Fitting a minibinder to a SnoaL-like domain

The surface covered by the binder was a stretch of beta sheet and its neighbouring loops on a bacterial SnoaL-like domain-containing protein. Greasy side chains lay across the strands, with charged ones among and around them. Every structure and outcome here was computed, and none came from an assay.

The target sequence: MSEPLVVALSKRQLEAYNRADLDAFCACYHADVMVLDHEGTCTTRGMDAFRERYRTMFDAHRDVHGRVDERIVLGEHVVELEHWSRVRKDTGERVSGTVVVRYTEQDGLIRIAEFLRPRG

The starting binder, 92 residues long: DFEEAILRLADRLFRALRSDDPDFEGEAKEILRALERLSRRVRRRRRRRRRRNGDDFDDEAAADDEQLRHFLRALRILRKILRFFLRHQENQ

In silico complex, binder last:
């Protein structure tokens, strides 16, 4: 059975993320992409800003890795619990965390990414 | 409608995760209880459908069972998310 497009996109962008492949990563996203933080505030809007955000992140880190064990399709969304880690190039420090991500597809691409993380 | 109920609880979960409400634990526990109640309703529906059809499934019965299984998986994952954030709060 074919999986929903938003699930396929979320997997494809994660594979690109784990390769630090900026072009393949951005290709999964809509030209009008929005990134929302845990308060619902749009922190990144449009492909130019989106690409620059991730270019900066990939340039500043090595061993960038995300792992998603389970995905939920809820209507037009996919919801994931992602465990991420990376090493800061400037200090050598490994940083890691866990975030809930909800992706919304529009026009065959990811239009909205909402990131939620534990408080405190 | 099970799907609509699941979507409403997911919405409630996301609003709770975005809130700075100091009583997150109380709201999360309420959502967990609602998710478990809905899970029990879906499991009852699935058991009743299986008893009626036995081993003699047609395509419609198989599709119904697959959808109910999908709903149970969604509910399990939503509970997993809430339990993760509850554990994280307790470790702070």
């Amino acid at each position: 059975m074919s999986e929903p497009l938003v699930v396929a996109l979320s997997k494809r962008q994660l594979e690109a993320y784990n390769r630090a492949d900026l072009d393949a990563f951005c290709a999964c996203y809509h030209a009008d992409v929005m990134v929302l933080d845990h308060e619902g505030t749009c922190t990144t809007r449009g492909m130019d800003a989106f690409r620059e955000r991730y270019r900066t992140m990939f340039d500043a880190h090595r061993d960038v890795h995300g792992r998603v064990d389970e995905r939920i399709v809820l209507g037009e969304h996919v919801v994931e619990l992602e465990h991420w880690s990376r090493v800061r190039k400037d200090t050598g420090e490994r940083v890691s965390g866990t975030v809930v991500v909800r992706y919304t597809e529009q026009d065959g691409l990811i239009r909205i990414a909402e990131f939620l993380r534990p408080r405190g | 409608d099970f799907e609509e109920a699941i979507l409403r609880l997911a919405d409630r979960l996301f609003r709770a995760l975005r809130s700075d409400d100091p009583d997150f634990e109380g709201e999360a526990k309420e959502i967990l209880r609602a998710l478990e109640r809905l899970s029990r309703r879906v499991r009852r529906r699935r058991r009743r459908r299986r008893r009626r059809n036995g081993d003699d499934f047609d395509d419609e019965a198989a599709a119904d069972d697959e959808q109910l299984r999908h709903f149970l998986r969604a509910l399990r994952i939503l509970r997993k998310i809430l339990r993760f954030f509850l554990r994280h709060q307790e470790n702070q």

The binder met this surface with its first and third helices. Each design was made from, and compared with, the best so far, called the reference, initially the starting binder.

We began with L7I, L17T and R73K. Binder Leu7 and Leu17 had rested on target Leu74 and Leu116, while binder Arg73 hydrogen-bonded to the backbone of target Arg71. Compared with the reference, the set produced roughly equivalent predicted binding and was not kept. Isoleucine and threonine preserved the packing, whereas lysine found no lasting partner.

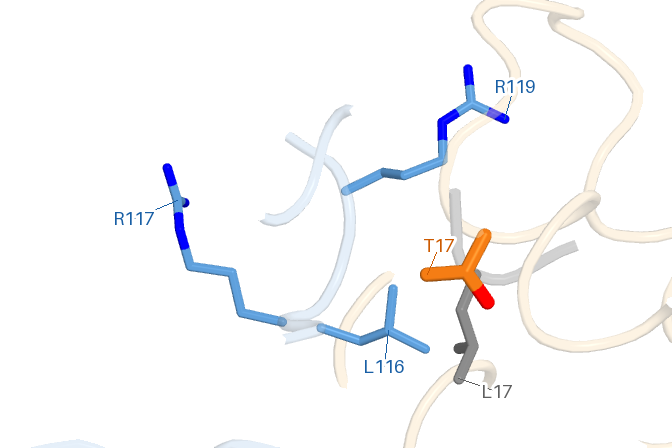
L17T near target Leu116, Arg117 and Arg119, with the old side chain gray, the new one orange and target residues blue. These views use one predicted model apiece and draw its polar contacts as dashes; the discussion ignores those that don't recur across predictions.

Next came I6P, R73S and F85M. Binder Ile6 had grazed target Leu74, binder Arg73 had its hydrogen bond, and binder Phe85 lay on target Val100, Arg117 and Pro118. This combination severely impaired predicted binding. No reliable pose emerged; proline may have disrupted the first helix, though it was not tested alone.

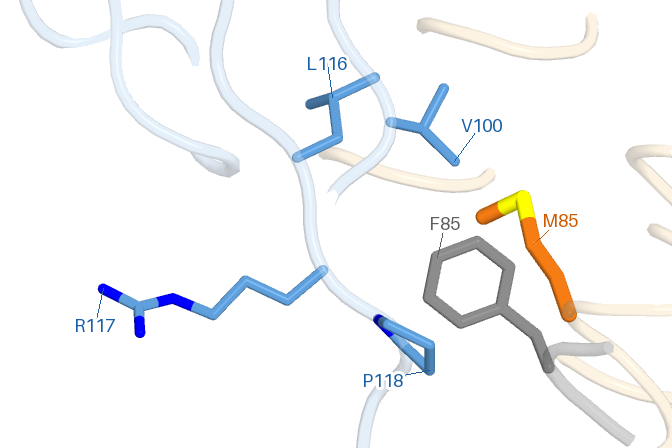
F85M beside target Val100, Leu116, Arg117 and Pro118.

Another design combined D20N, R76A and I77V. Binder Asp20 had sat near target Glu39, a like charge. Binder Arg76 formed a salt bridge with target Glu70, and binder Ile77 leaned on target Glu70 and Ile72. The modelled interaction benefited greatly, and this became the reference. Asn20 hydrogen-bonded to target Glu39 and Arg119, Val77 kept the packing, and Ala76 gave up the bridge. Relief of charge repulsion plausibly helped, but no substitution could be credited separately.

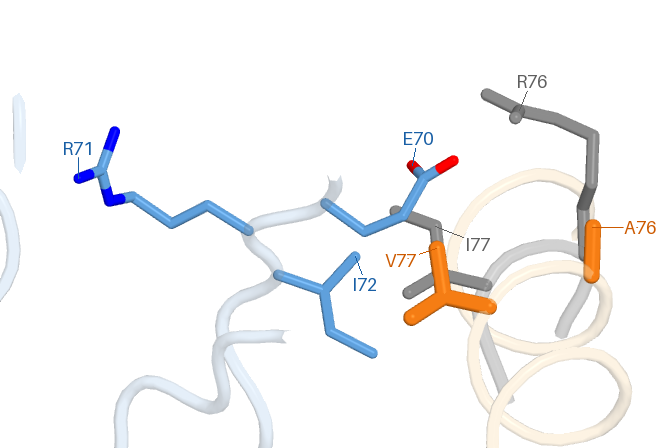
I77V and R76A beside target Glu70, Arg71 and Ile72.

R18Q replaced a binder arginine that bridged to target Glu114, sat near the like-charged target Arg102 and made a backbone hydrogen bond with target Arg119. Relative to the reference, it greatly weakened the predicted association. Glutamine kept the backbone bond and touched target His38 and Leu116. Being neutral, it lost the salt bridge, which may have mattered in this setting.

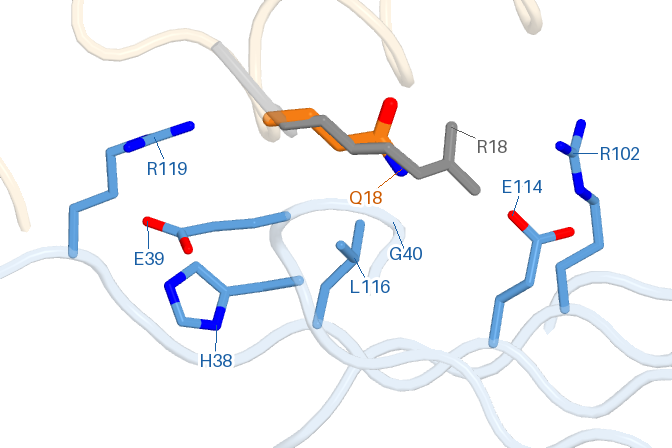
R18Q among target His38, Arg102, Glu114, Leu116 and Arg119.

I81V shortened a binder side chain resting on target Val100. It was expected to weaken binding sharply. Valine still reached Val100, so the contacts offered little explanation; perhaps the missing carbon left the hydrophobic fit looser.

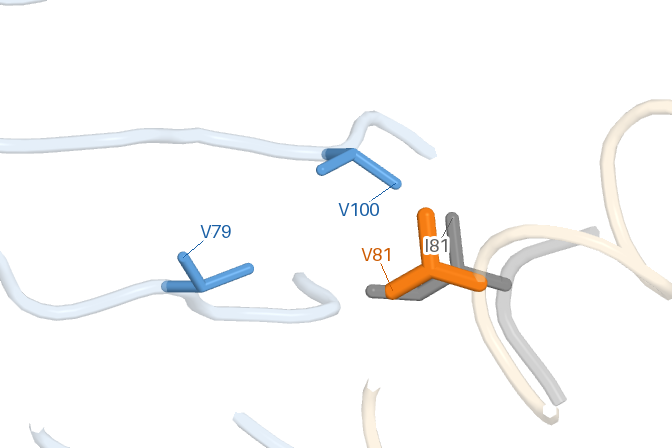
I81V beside target Val79 and Val100.

N20D, F84W and F85L followed. Binder Asn20 had bonded to target Glu39 and Arg119, binder Phe84 covered target Thr98 and Pro118, and binder Phe85 covered target Leu116 through Pro118. This variant showed a large loss in predicted affinity, with no trustworthy pose. Restoring a negative charge near Glu39 and reshaping both aromatic contacts were each possible causes.

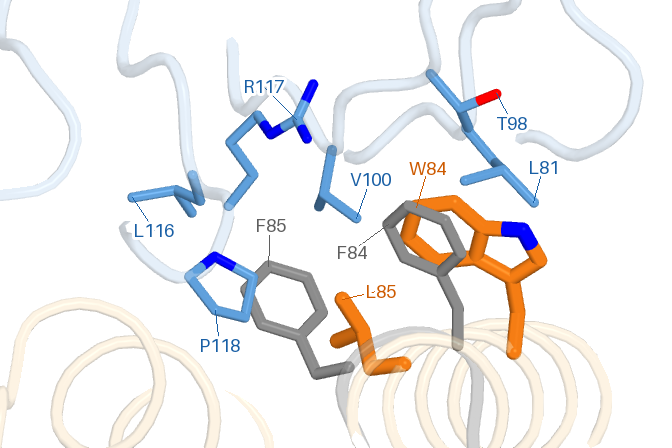
F84W and F85L near target Thr98, Val100, Leu116 and Pro118.

With L7Y, N20S and F85Y, the binder changed its leucine on target Leu74, its asparagine by target Glu39 and its phenylalanine on target Pro118. Together they produced far looser predicted binding than the reference. The complex could not be placed with confidence. The tyrosines may have brought unwelcome bulk and hydroxyl groups to greasy sites.

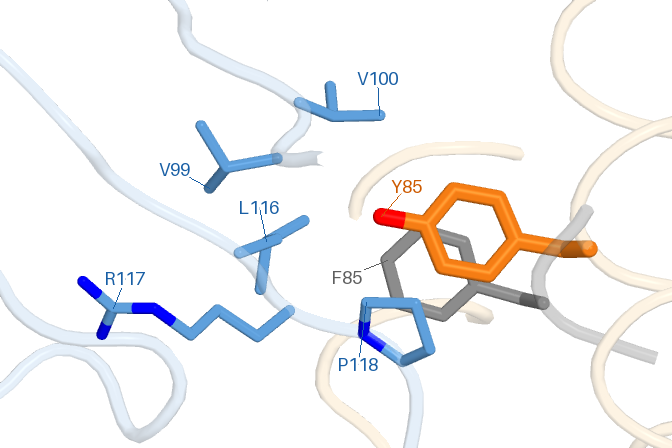
F85Y near target Val100, Leu116, Arg117 and Pro118.

Then came S19T, H70N and V77I. Binder Ser19 had a backbone hydrogen bond with target Arg119, binder His70 had no stable partner, and binder Val77 touched target Glu70 and Ile72. These modest changes badly impaired computed binding. No dependable pose remained to explain why, and isoleucine had occupied position 77 in the starting binder.

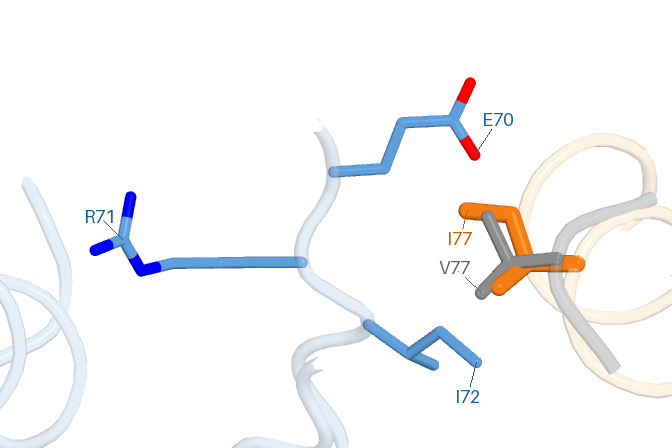
V77I beside target Glu70, Arg71 and Ile72.

N20Y, R73W and F84Y altered the binder's Asn20 by target Glu39, its Arg73, now just brushing target Ile72, and its Phe84 on target Thr98 and Pro118. The predicted interaction suffered heavily. The pose was uncertain, so crowding by the larger side chains was only a guess.

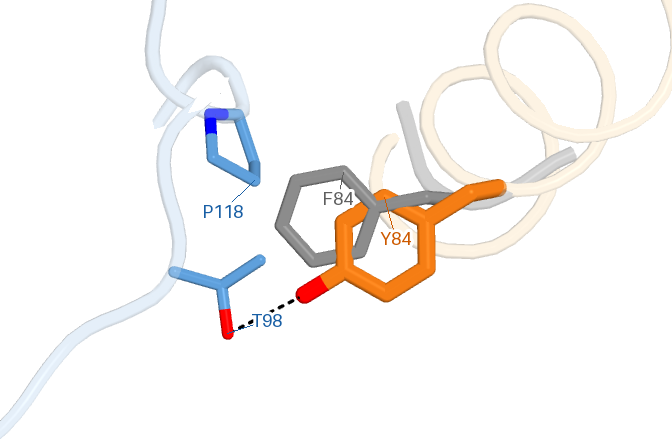
F84Y beside target Thr98 and Pro118.

R18E reversed the charge of the binder arginine paired with target Glu114. Relative to the reference, it drastically weakened the modelled association, leaving no credible pose. Glutamate would probably face repulsion from Glu114 and nearby target Glu39.

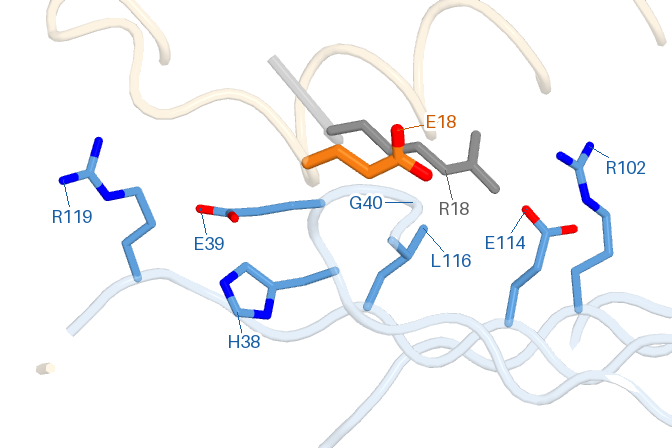
R18E among target Glu39, Arg102, Glu114 and Arg119.

D11Y, N20F and I81V replaced binder Asp11, barely reaching target Arg102, binder Asn20, bonded to target Glu39 and Arg119, and binder Ile81, on target Val100. They were expected to weaken binding greatly. No convincing pose was found. I81V had been costly alone, and phenylalanine could not supply asparagine's side-chain hydrogen bonds.

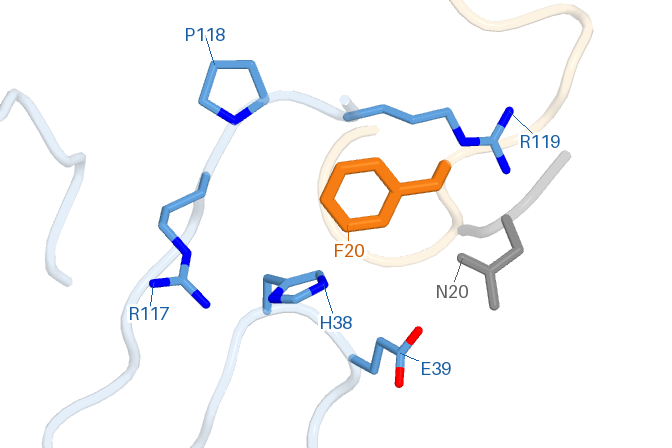
N20F near target His38, Glu39 and Arg119.

In S19A, R46Y and Q92N, binder Ser19 had its backbone bond to target Arg119, binder Arg46 had no steady target contact, and binder Gln92 touched target Gly120. The variant showed essentially no change in predicted affinity, and the reference stayed. Ala19 and Asn92 only skimmed their partners and Tyr46 gained none, suggesting that these positions contributed little.

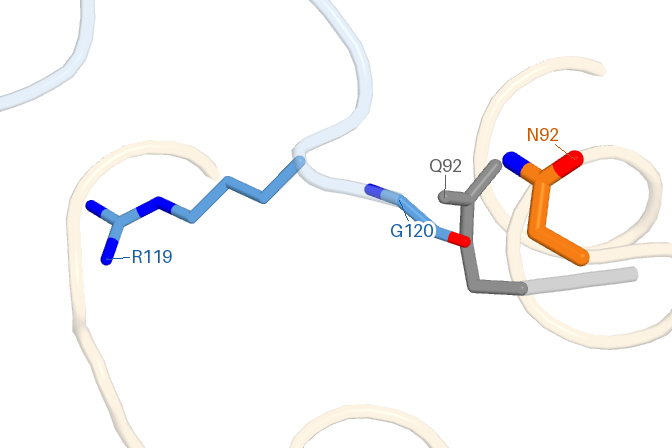
Q92N near target Arg119 and Gly120.

L17F, V77Q and Q92V changed binder residues lying on target Leu116, on target Glu70 and Ile72, and on target Gly120, respectively. They produced much looser predicted binding than the reference. Phe17 still met Leu116, Gln77 lay against target Arg71 and Ile72, and Val92 lost contact. Binder Arg18 also lost its backbone bond. Extra bulk at 17 or polarity at 77 may have unsettled the fit.

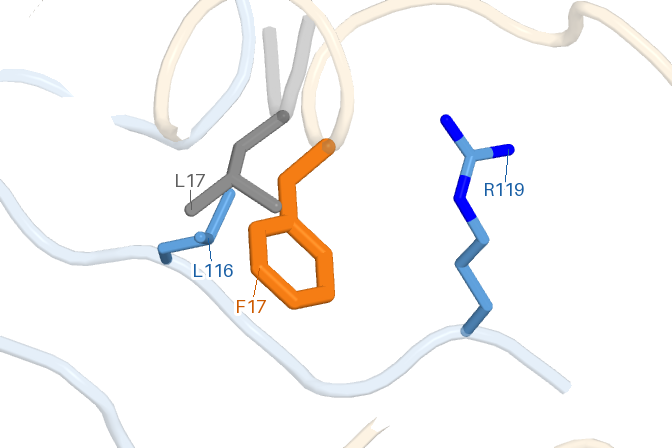
L17F beside target Leu116 and Arg119.

L17V trimmed that same binder leucine on target Leu116. It improved predicted binding and became the reference. Valine kept the contact, while binder Ile6 settled on target Leu74 and binder Asp11 bridged to target Arg102. Both additions had also appeared in designs that did not improve, so they were an incomplete explanation. A compact, nonpolar side chain may simply have seated the helix better.

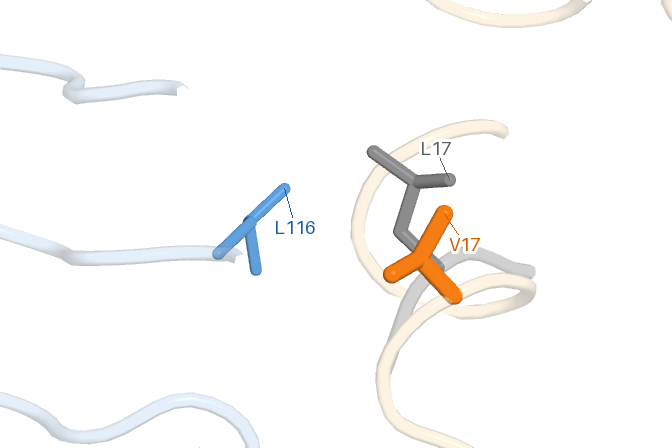
L17V beside target Leu116.

F14M, S19N and E90V came next. Binder Phe14 had pressed on target Arg102 and Leu116, while binder Ser19 and Glu90 grazed target Arg119 and Gly120. The modelled interaction suffered greatly. Methionine kept both partners, but Asn19 and Val90 held none. Losing the flat, rigid ring was a plausible cause, though not an isolated one.

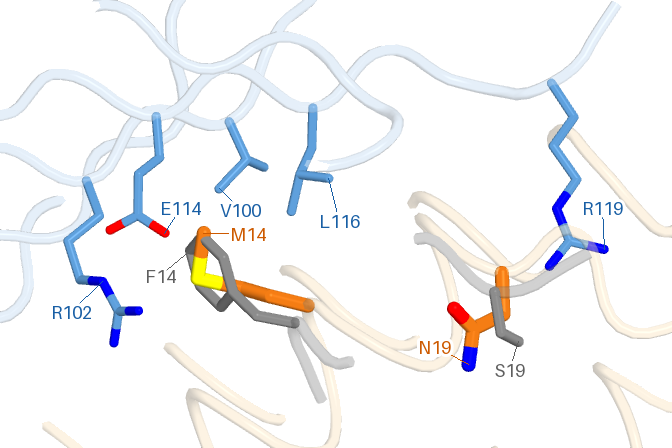
F14M and S19N near target Val100, Arg102, Leu116 and Arg119.

We then saw A10I, R18Q and S19A. Binder Ala10 had scarcely reached target Leu74, binder Arg18 bridged to target Glu114, and binder Ser19 brushed target Arg119. The set strengthened the predicted association and replaced the reference. Ile10 packed on target Ile72 and Val79, and Ala19 made no steady contact. Gln18 lost the bridge but kept the backbone bond and the packing on target Glu39, Gly40 and Leu116. Since R18Q alone had hurt an earlier reference, new hydrophobic packing may have outweighed its cost, or Val17 may have changed its setting.

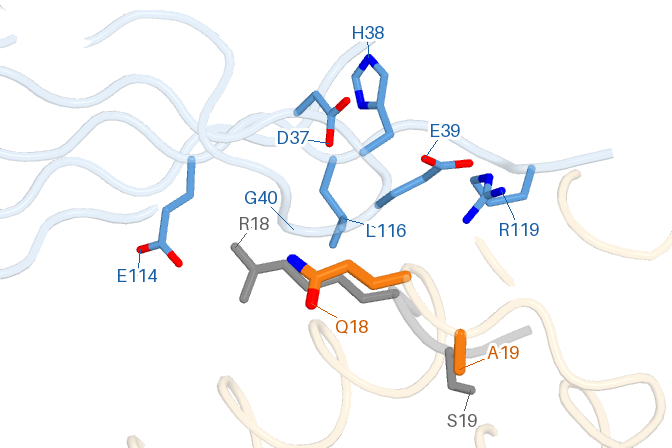
R18Q and S19A near target Glu39, Gly40, Glu114, Leu116 and Arg119.

E90K reversed the charge of a binder residue with no persistent target contact. It was expected to leave binding about as it was, and was not kept. Lys90 touched target Gly120 and formed a backbone-to-backbone hydrogen bond with target Arg119, peripheral contacts that apparently added little.

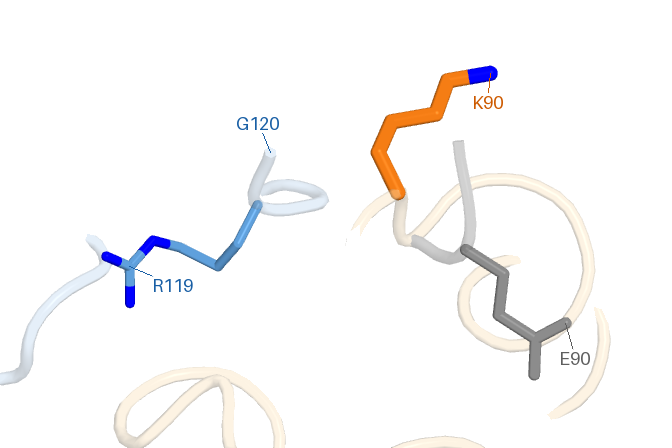
E90K beside target Arg119 and Gly120.

The best design overall carried A10I, L17V, R18Q, S19A, D20N, R76A and I77V. It was predicted to bind far better than the start, with a confidently modelled interface.

Its sequence: DFEEAILRLIDRLFRAVQANDPDFEGEAKEILRALERLSRRVRRRRRRRRRRNGDDFDDEAAADDEQLRHFLRALAVLRKILRFFLRHQENQ

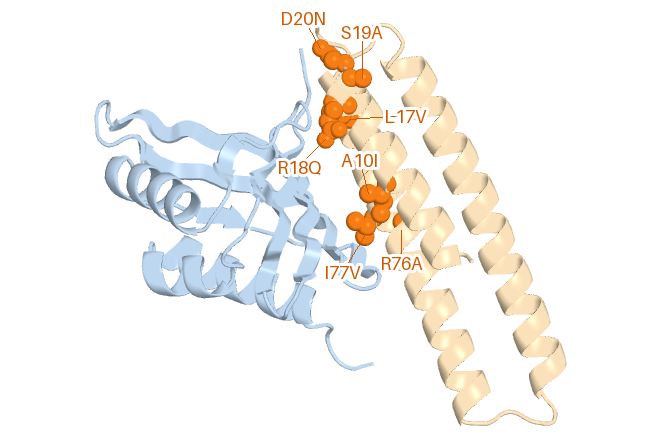
The final complex, with the target pale blue, the binder pale orange and side chains that differ from the start as orange spheres.

What the predictions favored was closely fitted hydrophobic cover for the sheet. Binder Ile6 and Leu7 met target Leu74, binder Ile10 and Val77 met target Ile72, and binder Phe14, Phe84 and Phe85 spread across target Thr98, Val100, Leu116 and Pro118. The clearest preferences, from single substitutions, were valine over leucine at binder position 17 and isoleucine over valine at 81.

Around that core, the predictions favored neutral asparagine at binder position 20, near target Glu39 and Arg119, and either arginine or, in the final setting, glutamine at 18. Binder Asp11 and Lys80 supplied salt bridges to target Arg102 and Glu70. They argued against glutamate at 18 and, less firmly because substitutions came in groups, against acid at 20, proline in the first helix and replacement of the three phenylalanines.